# Mutating a minibinder against a Planctomycetota transposase-like protein

The target is a transposase IS200-like domain-containing protein from Planctomycetota, and the sequence used here may be just one domain of it.

Target sequence: MPDPGQWWWHLIFHTLGSWLHGDPRGFRSRDHRIHSSGDYKNPPPSGEHDKLHRYHRRRSRVVKLAPNLYPSVGGAVRNKCDKSNRRVLAISVDATHVHALVQLPDDYEVVRRFAAGLKQASSHAVREVLPGRVWAGGGKPIRIRDRSHHRRVFAYILEHASEGAWVWREAET

The starting binder is a 65-residue miniprotein with three helices: NREDEREKMYIATYREVRRLIREAKKKSGKEREAIEERIIAILYAMSKVFSPPDVDILLLLLTDL

Here is the predicted structure of the unmutated complex.
Amino acid sequence: MPDPGQWWWHLIFHTLGSWLHGDPRGFRSRDHRIHSSGDYKNPPPSGEHDKLHRYHRRRSRVVKLAPNLYPSVGGAVRNKCDKSNRRVLAISVDATHVHALVQLPDDYEVVRRFAAGLKQASSHAVREVLPGRVWAGGGKPIRIRDRSHHRRVFAYILEHASEGAWVWREAET
Amino acid sequence: NREDEREKMYIATYREVRRLIREAKKKSGKEREAIEERIIAILYAMSKVFSPPDVDILLLLLTDL
């Protein structure tokens, strides 16, 4: 349960280039890619899908975090929350994504700026190994609507450990 | 329980969420909010069936809202 005037927010951000519809983590769908253009009524032909995938991979920088960087990224996220007096319940870091469950006001602009601060703090923490841009732009914060949603997001973040992610959770007392 | 059936479910869900996003963008107020709530519910329900990497891709669709 959040404090008065506060909400729980699921903050998500991903590395530059990692969401492309050719992502190796895509199911068997890498040859039958779900097009990402958004035009559901006029999906691109399969040839255009393959062409876009190859074009993007050749032209875009793809950033992936090596596992030895995960603690630095996660620690930076946690430290930023602590220094900003923002309670965080769970964090996950893997090669391409960060998830955090953070208490913030019901004010989208405040939340959006805070998420940007987490990106900046975490990219700064790894700048000696990964100079240049680490995170993709965007990453829509998701407000937690009820207890069931809260439990699902918390569990979802922790489940990333089974995929090799670095996971941290607030200690219970 | 075959890989093909899982792929069909995933693709169908991806398409349905995209459709709902288009519908939400045509609406305002309570009607838009209801569609957004449905999208969020669908995406987190998928987290019970698919592994985190696959669900993380679906969650990125919300950036279109």
């Amino acid at each position: 349960m959040p404090d008065p005037g506060q909400w729980w927010w699921h903050l998500i951000f991903h590395t530059l280039g990692s969401w492309l519809h050719g992502d190796p983590r895509g199911f068997r769908s890498r040859d039958h890619r779900i097009h990402s253009s958004g035009d559901y009524k006029n999906p691109p032909p399969s040839g255009e899908h393959d062409k876009l995938h190859r074009y993007h991979r050749r032209r875009s920088r793809v950033v992936k975090l090596a596992p030895n960087l995960y603690p630095s990224v996660g620690g930076a996220v946690r430290n930023k929350c602590d220094k900003s007096n923002r309670r965080v319940l769970a964090i996950s870091v893997d090669a391409t994504h960060v998830h955090a469950l953070v208490q913030l006001p019901d004010d989208y602009e405040v939340v959006r700026r805070f998420a940007a601060g987490l990106k900046q703090a975490s990219s700064h923490a790894v700048r000696e190994v990964l100079p240049g841009r680490v995170w993709a732009g965007g990453g829509k914060p998701i407000r937690i609507r009820d207890r069931s949603h809260h439990r699902r997001v918390f569990a979802y973040i922790l489940e990333h450990a089974s995929e090799g992610a670095w996971v941290w959770r607030e200690a219970e007392t | 329980n075959r890989e093909d059936e899982r792929e069909k479910m995933y693709i169908a869900t991806y398409r349905e969420v995209r459709r709902l996003i288009r519908e939400a963008k045509k609406k305002s107020g309570k009607e838009r909010e209801a569609i957004e709530e449905r999208i969020i519910a669908i995406l987190y329900a998928m987290s019970k069936v698919f592994s985190p990497p696959d669900v993380d891709i679906l969650l990125l669709l919300l950036t279109d809202l």

The site on the target combines histidine-rich strands (H10, I12, H14, H97, H99), a helical face running from H149 to E163, and loops that include P24, F27, R28, K140 and I142. All structures and outcomes below are computed predictions, and none comes from an experiment. Every mutation is in the binder, and each mutant is compared with the parent sequence, meaning the best design up to that point.

1. Problem: What does L62M, in helix 3, do? Solution: The modelled interaction gets weaker. L62 rests against the target's I142, whereas methionine lies against K140 and the binder moves a little. Giving up a match between two branched hydrophobic side chains may be the cost. L62 stays.

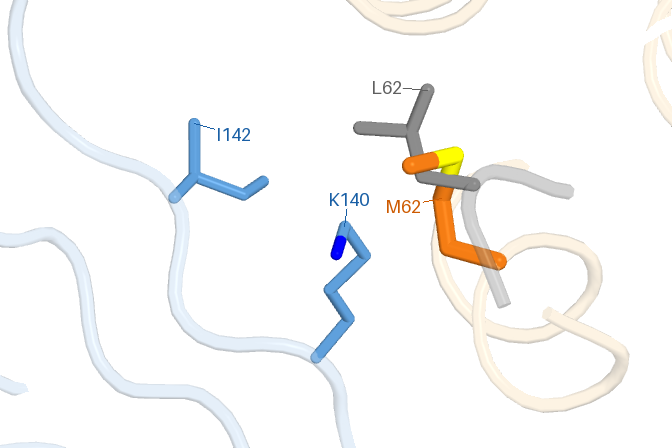
L62M beside the target's K140 and I142, with the old side chain in gray, the new one in orange and target residues in blue. Here and below, any dashes link polar atoms that lie close in one sampled model; some don't hold up in repeat predictions, and the text doesn't count them.

2. Problem: How does S47Y, in helix 2, fare? Solution: It is a large predicted loss. The small S47 sits against the target's Y156, and with tyrosine there the binder can no longer be placed reliably. A plausible reading is that the ring needs more room than this spot offers. Serine is kept.

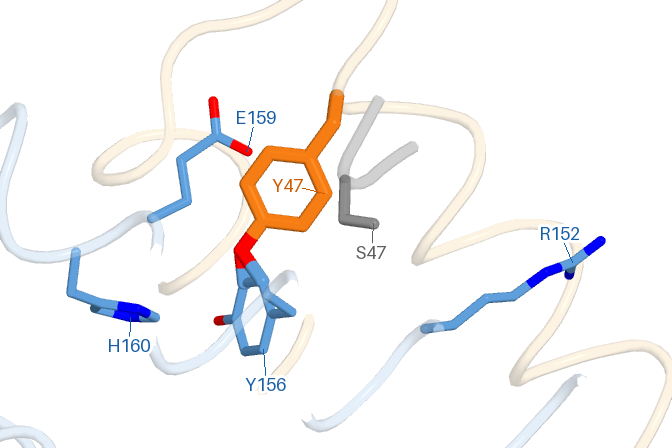
S47Y with the target's R152, Y156, E159 and H160.

3. Problem: What follows from D56T, in helix 3? Solution: The calculation disfavors it. D56 touches the target's H97 and hydrogen-bonds to H99, Y156 and H160, although it lies near the like-charged D94. Threonine makes none of these contacts and meets the target's I142 instead, with the binder docked differently. The aspartate's hydrogen bonds probably help fix the binder's orientation, and D56 remains.

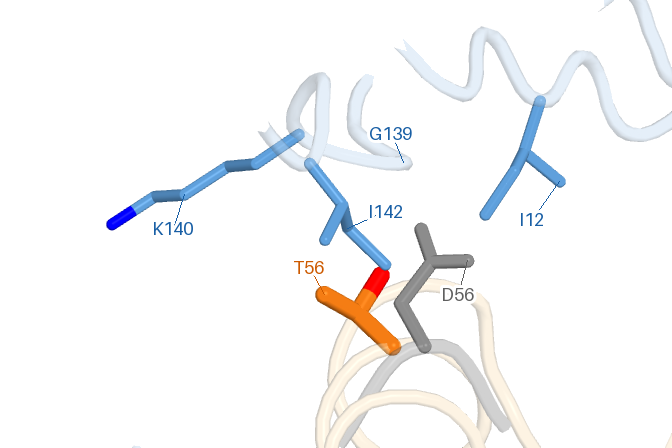
D56T near the target's I12, G139, K140 and I142, with the old binder laid onto the new pose.

4. Problem: What happens with Y14W in helix 1 and I57K in helix 3? Solution: The pair gives a predicted gain. Neither old residue has a lasting contact with the target. In a somewhat altered pose, W14 leans on the target's P24 and hydrogen-bonds to the backbone of G22, while K57 grazes H21. Tryptophan suits such a loop, offering a broad ring for proline and an NH for a backbone carbonyl, but neither mutation is tested alone. Both enter the parent sequence.

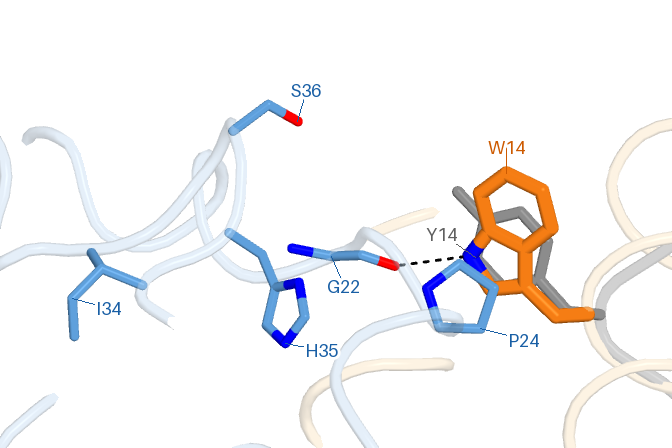
Y14W with the target's G22, P24, I34, H35 and S36.

5. Problem: Where does I11E, in helix 1, leave the design? Solution: It ranks worse. I11 only brushes the target's P24. Glutamate makes fuller contact with it, and the binder's W14 picks up the target's D23. These added contacts do not explain the decline, and I11 is retained.

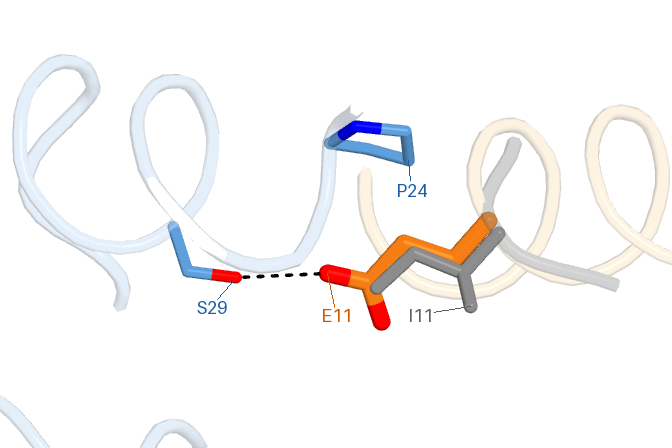
I11E with the target's P24 and S29.

6. Problem: What is the effect of R18Q, also in helix 1? Solution: The ranking is about the same. Neither side chain engages the target consistently, which may be why losing the charge matters little. Elsewhere, the binder's W14 reaches the target's D23, and its Y44 touches S148 and hydrogen-bonds to that residue's backbone, without evident benefit. The parent sequence is unchanged.

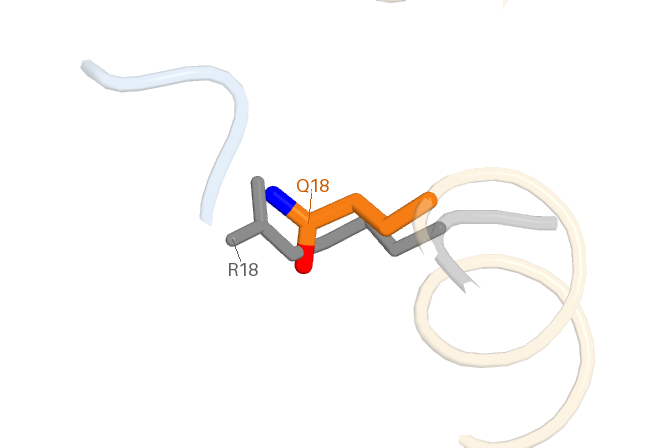
R18Q, with no target residue close enough to be drawn.

7. Problem: How does P52Q, in helix 3, compare? Solution: The mutant is far inferior by the score. P52 nestles against the target's Y156, E159, H160 and E163, with a backbone hydrogen bond to Y156. Glutamine keeps most of this and adds a hydrogen bond to E159, but loses E163. That seems too little for so large a drop, so proline's rigidity near the start of the helix may be what counts. Proline stays.

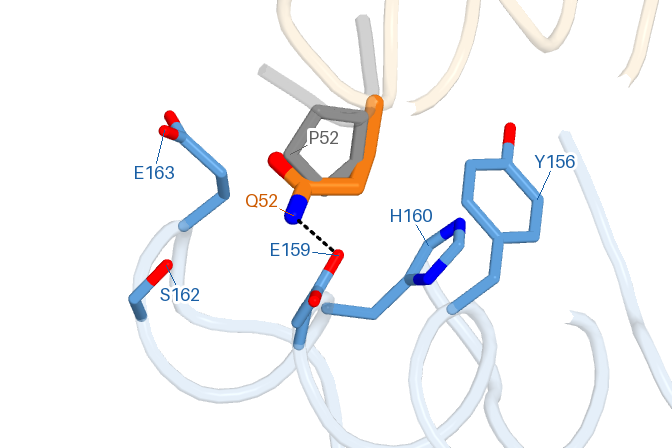
P52Q with the target's Y156, E159, H160, S162 and E163.

8. Problem: What comes of N1Q at the N-terminus with K48N in helix 2? Solution: Predicted binding is essentially unchanged. Position 1 holds no regular contact with the target in either form. K48 lies along the target's R152, and asparagine keeps that contact while adding a hydrogen bond. Meanwhile, the binder's P52 stops resting on the target's Y156. Replacing a positive charge beside an arginine looks sensible, yet the pair brings no net advantage and neither mutation is adopted.

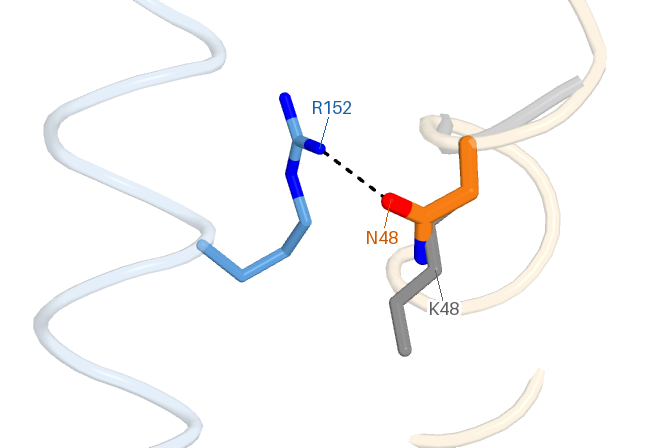
K48N beside the target's R152.

9. Problem: What do I40M in helix 2 and L60V in helix 3 do together? Solution: The modelled interaction gets much weaker. Methionine touches the target's I142, as I40 does. L60 reaches the target's H14, W19 and H97, while the shorter valine misses H97. That lost contact could matter, as could methionine's flexibility or valine's poorer fit to a helix, but the blame cannot be divided. Both are discarded.

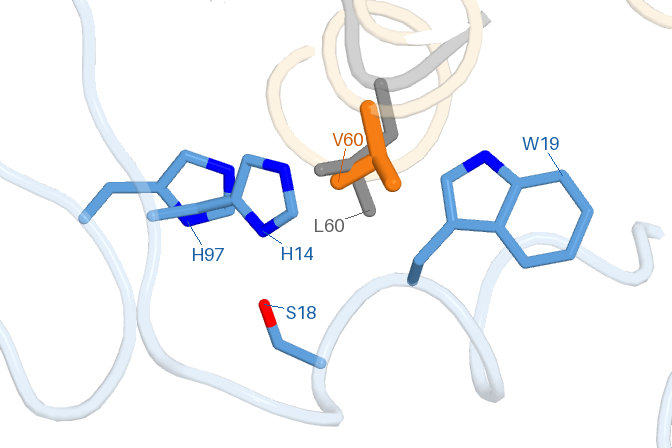
L60V with the target's H14, S18, W19 and H97.

10. Problem: How does the design respond to L59F, in helix 3? Solution: The calculation favors it. L59 contacts the target's I12 and Y156, and phenylalanine holds both while extending to I142. The larger nonpolar ring probably fills this hydrophobic patch more completely, enough to outweigh the loss of the backbone hydrogen bond from the binder's P52 to Y156. F59 joins the parent sequence.

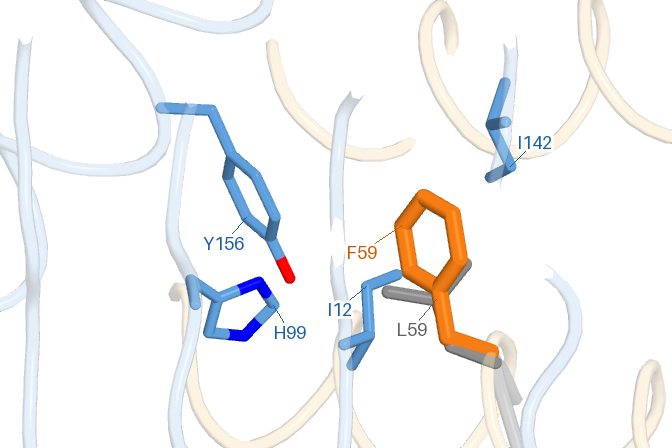
L59F with the target's I12, H99, I142 and Y156.

11. Problem: What does S47Y do with F59 in place? Solution: It ranks far worse. In this parent sequence, S47 hydrogen-bonds to the target's R152 and touches Y156, and tyrosine keeps only the Y156 contact. The binder's Y44 loses R152, its F59 loses Y156, and its K48 sits near the like-charged R152. The returning P52 backbone bond and a contact between L60 and the target's W19 do not compensate. Crowding is again the likely cause, and S47 is kept.

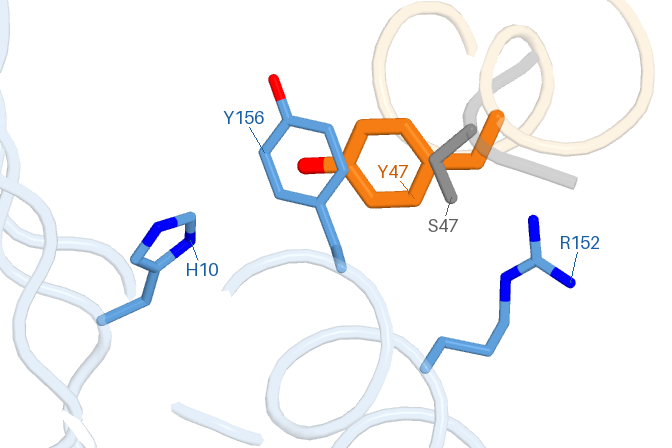
S47Y with the target's H10, R152 and Y156.

12. Problem: What is the result of I11L in helix 1 with Y44D in helix 2? Solution: This is a predicted loss. Y44 hydrogen-bonds to the target's H10 and lies among H10, I142, H149, R152 and V153, of which aspartate retains only R152. L11 meets the target's P24 more fully than isoleucine does. The binder resettles, bringing its F59 to H10 and its L60 to W19, and restoring the P52 backbone bond. The missing ring is the likelier culprit, though this pair cannot establish that. Neither mutation is kept.

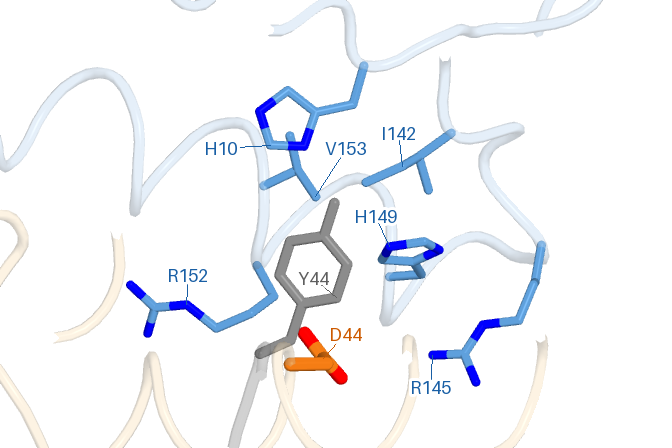
Y44D with the target's H10, I142, R145, H149, R152 and V153.

13. Problem: What about E7K in helix 1 with K57F in helix 3? Solution: The mutant is about level by the score. E7 skims the target's R28, whereas K7 lies against F27. K57 has glancing contacts with the target's H21, G22 and F27, whereas F57 settles on D23 and P24. The binder's placement changes too. This loop appears to accept more than one arrangement, unless the two effects cancel. E7 and K57 remain.

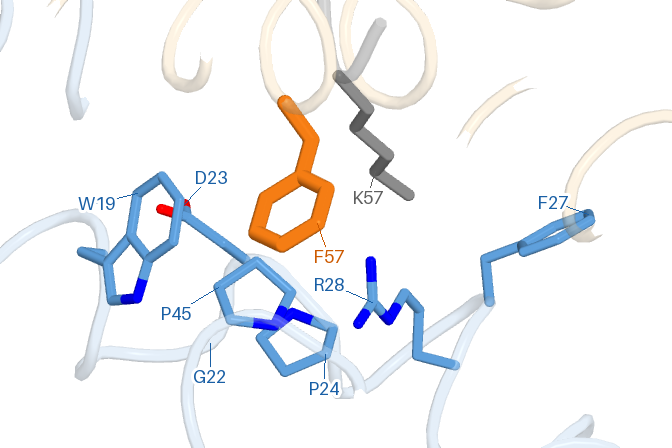
K57F with the target's W19, G22, D23, P24, F27, R28 and P45.

14. Problem: How do F59K and L60I, neighbors in helix 3, perform? Solution: The calculation strongly disfavors them. In the parent sequence, F59 covers the target's I12, I142 and Y156, and L60 touches H14 and H97. The mutant has no dependable docked position, so its contacts cannot be read. Putting a charge into a hydrophobic patch is a likely problem, although the isoleucine may contribute. Both are dropped.

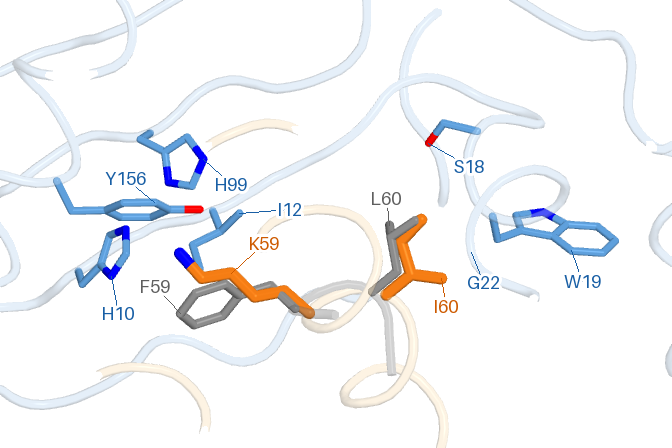
F59K and L60I near the target's H10, I12, W19, H99 and Y156, with the mutant laid onto the earlier design's pose.

15. Problem: What does L60D do on its own? Solution: The modelled interaction gets stronger. Aspartate preserves leucine's contacts with the target's H14 and H97 and adds hydrogen bonds to both. Histidine rings can donate hydrogen bonds to a carboxylate, so this spot seems to reward a polar partner over a purely greasy one. The binder's E7 also gains a salt bridge with the target's R28. D60 is carried into the parent sequence.

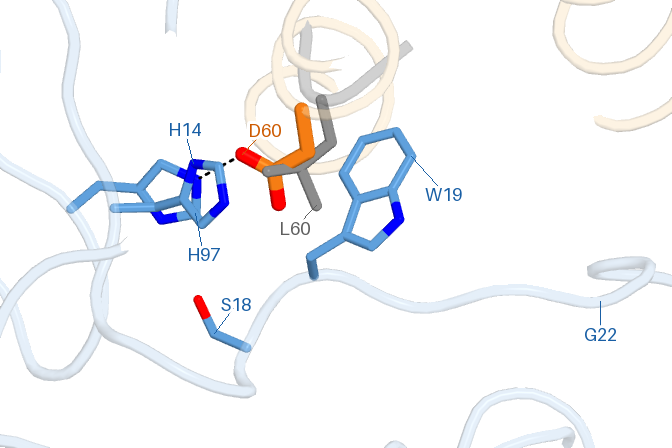
L60D with the target's H14, S18, W19, G22 and H97.

16. Problem: What happens with Y44A, in helix 2? Solution: The design ranks far worse. Tyrosine's hydrogen bond to the target's H10 disappears, along with its packing among H10, I142, H149, R152 and V153, and alanine only just reaches R152. New contacts from the binder's E37 to R145 and from P52 to Y156 do not make up for it. This single mutation points to Y44 as an anchor, so it stays.

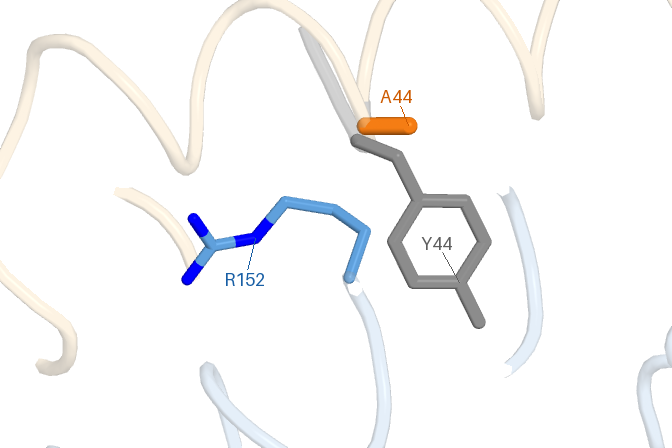
Y44A beside the target's R152, with the old binder laid onto the new pose.

17. Problem: How does I11E in helix 1 fare alongside D54M in helix 3? Solution: There is no clear predicted change. Position 11 touches the target's P24 before and after, and position 54 likewise keeps F27. I11E alone is disfavored in an earlier parent sequence, so either methionine offsets it or the newer background tolerates it. The contacts do not say which, and neither mutation is taken up.

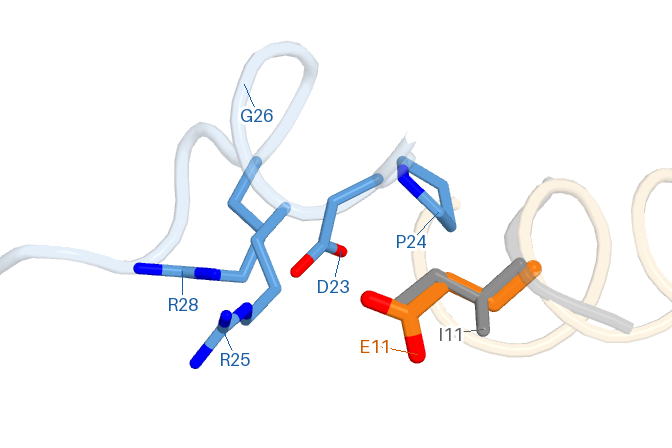
I11E with the target's D23, P24, R25, G26 and R28.

18. Problem: What do S47D in helix 2 and F59H in helix 3 bring? Solution: They bring a large predicted loss. D47 still touches the target's Y156 but lacks serine's hydrogen bond to R152. H59 keeps the target's I12 and gives up I142 and Y156. The binder's Y44 loses its contact with R152, D56 its packing against H160, and D60 its hydrogen bond to H14. Its K48 also lies near the like-charged R152, though P52 regains Y156. A larger side chain at 47 and a more polar ring at 59 could each be responsible. Neither is kept.

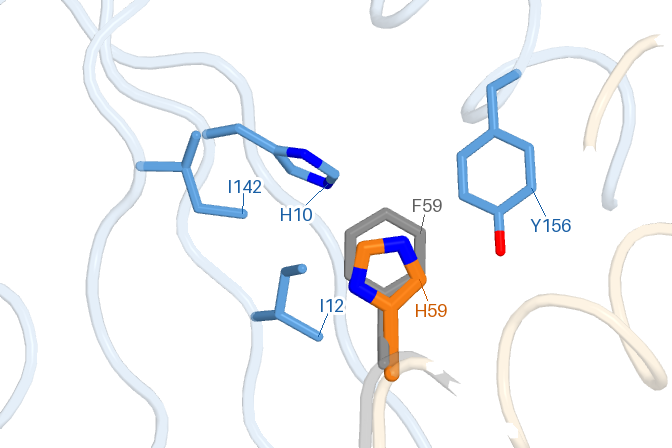
F59H with the target's H10, I12, I142 and Y156.

The best design overall is mutant 15, which carries Y14W, I57K, L59F and L60D. It ranks far better than the starting binder, and its interface is predicted with confidence.

Final sequence: NREDEREKMYIATWREVRRLIREAKKKSGKEREAIEERIIAILYAMSKVFSPPDVDKLFDLLTDL

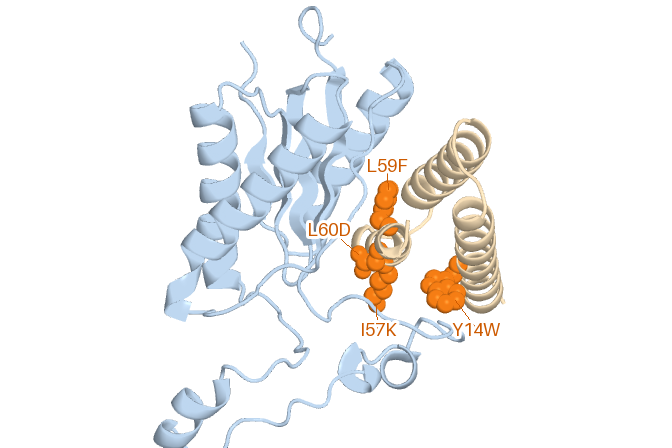
The whole final complex, with the target in pale blue, the binder in pale orange and the side chains that differ from the start as orange spheres.

The predictions favor a binder that pairs aromatic packing with well-placed acids. Its Y44 fills the space around the target's H10, I142, H149, R152 and V153, and its F59 spans I12, I142 and Y156. Aspartates at binder positions 56 and 60 suit the target's histidines, with D56 bonding to H99 and H160 as well as Y156, and D60 to H14 and H97. Along the target's helical face, the calculations prefer a small serine at binder position 47 and proline at 52. Leucine is preferred to methionine at 62.

At the edge, W14 rests on the target's P24 and is favored together with K57, while the binder's D4 and E7 form salt bridges with the target's R28. Binder positions 1, 7, 18, 48, 54 and 57 appear more forgiving, although most are tested only in pairs.

The predictions argue against bulk at binder position 47, removing the ring at 44, and replacing P52 or D56. Charged or polar residues at 59, and valine or isoleucine at 60, also look unpromising, with the caveat that each is seen only alongside another mutation.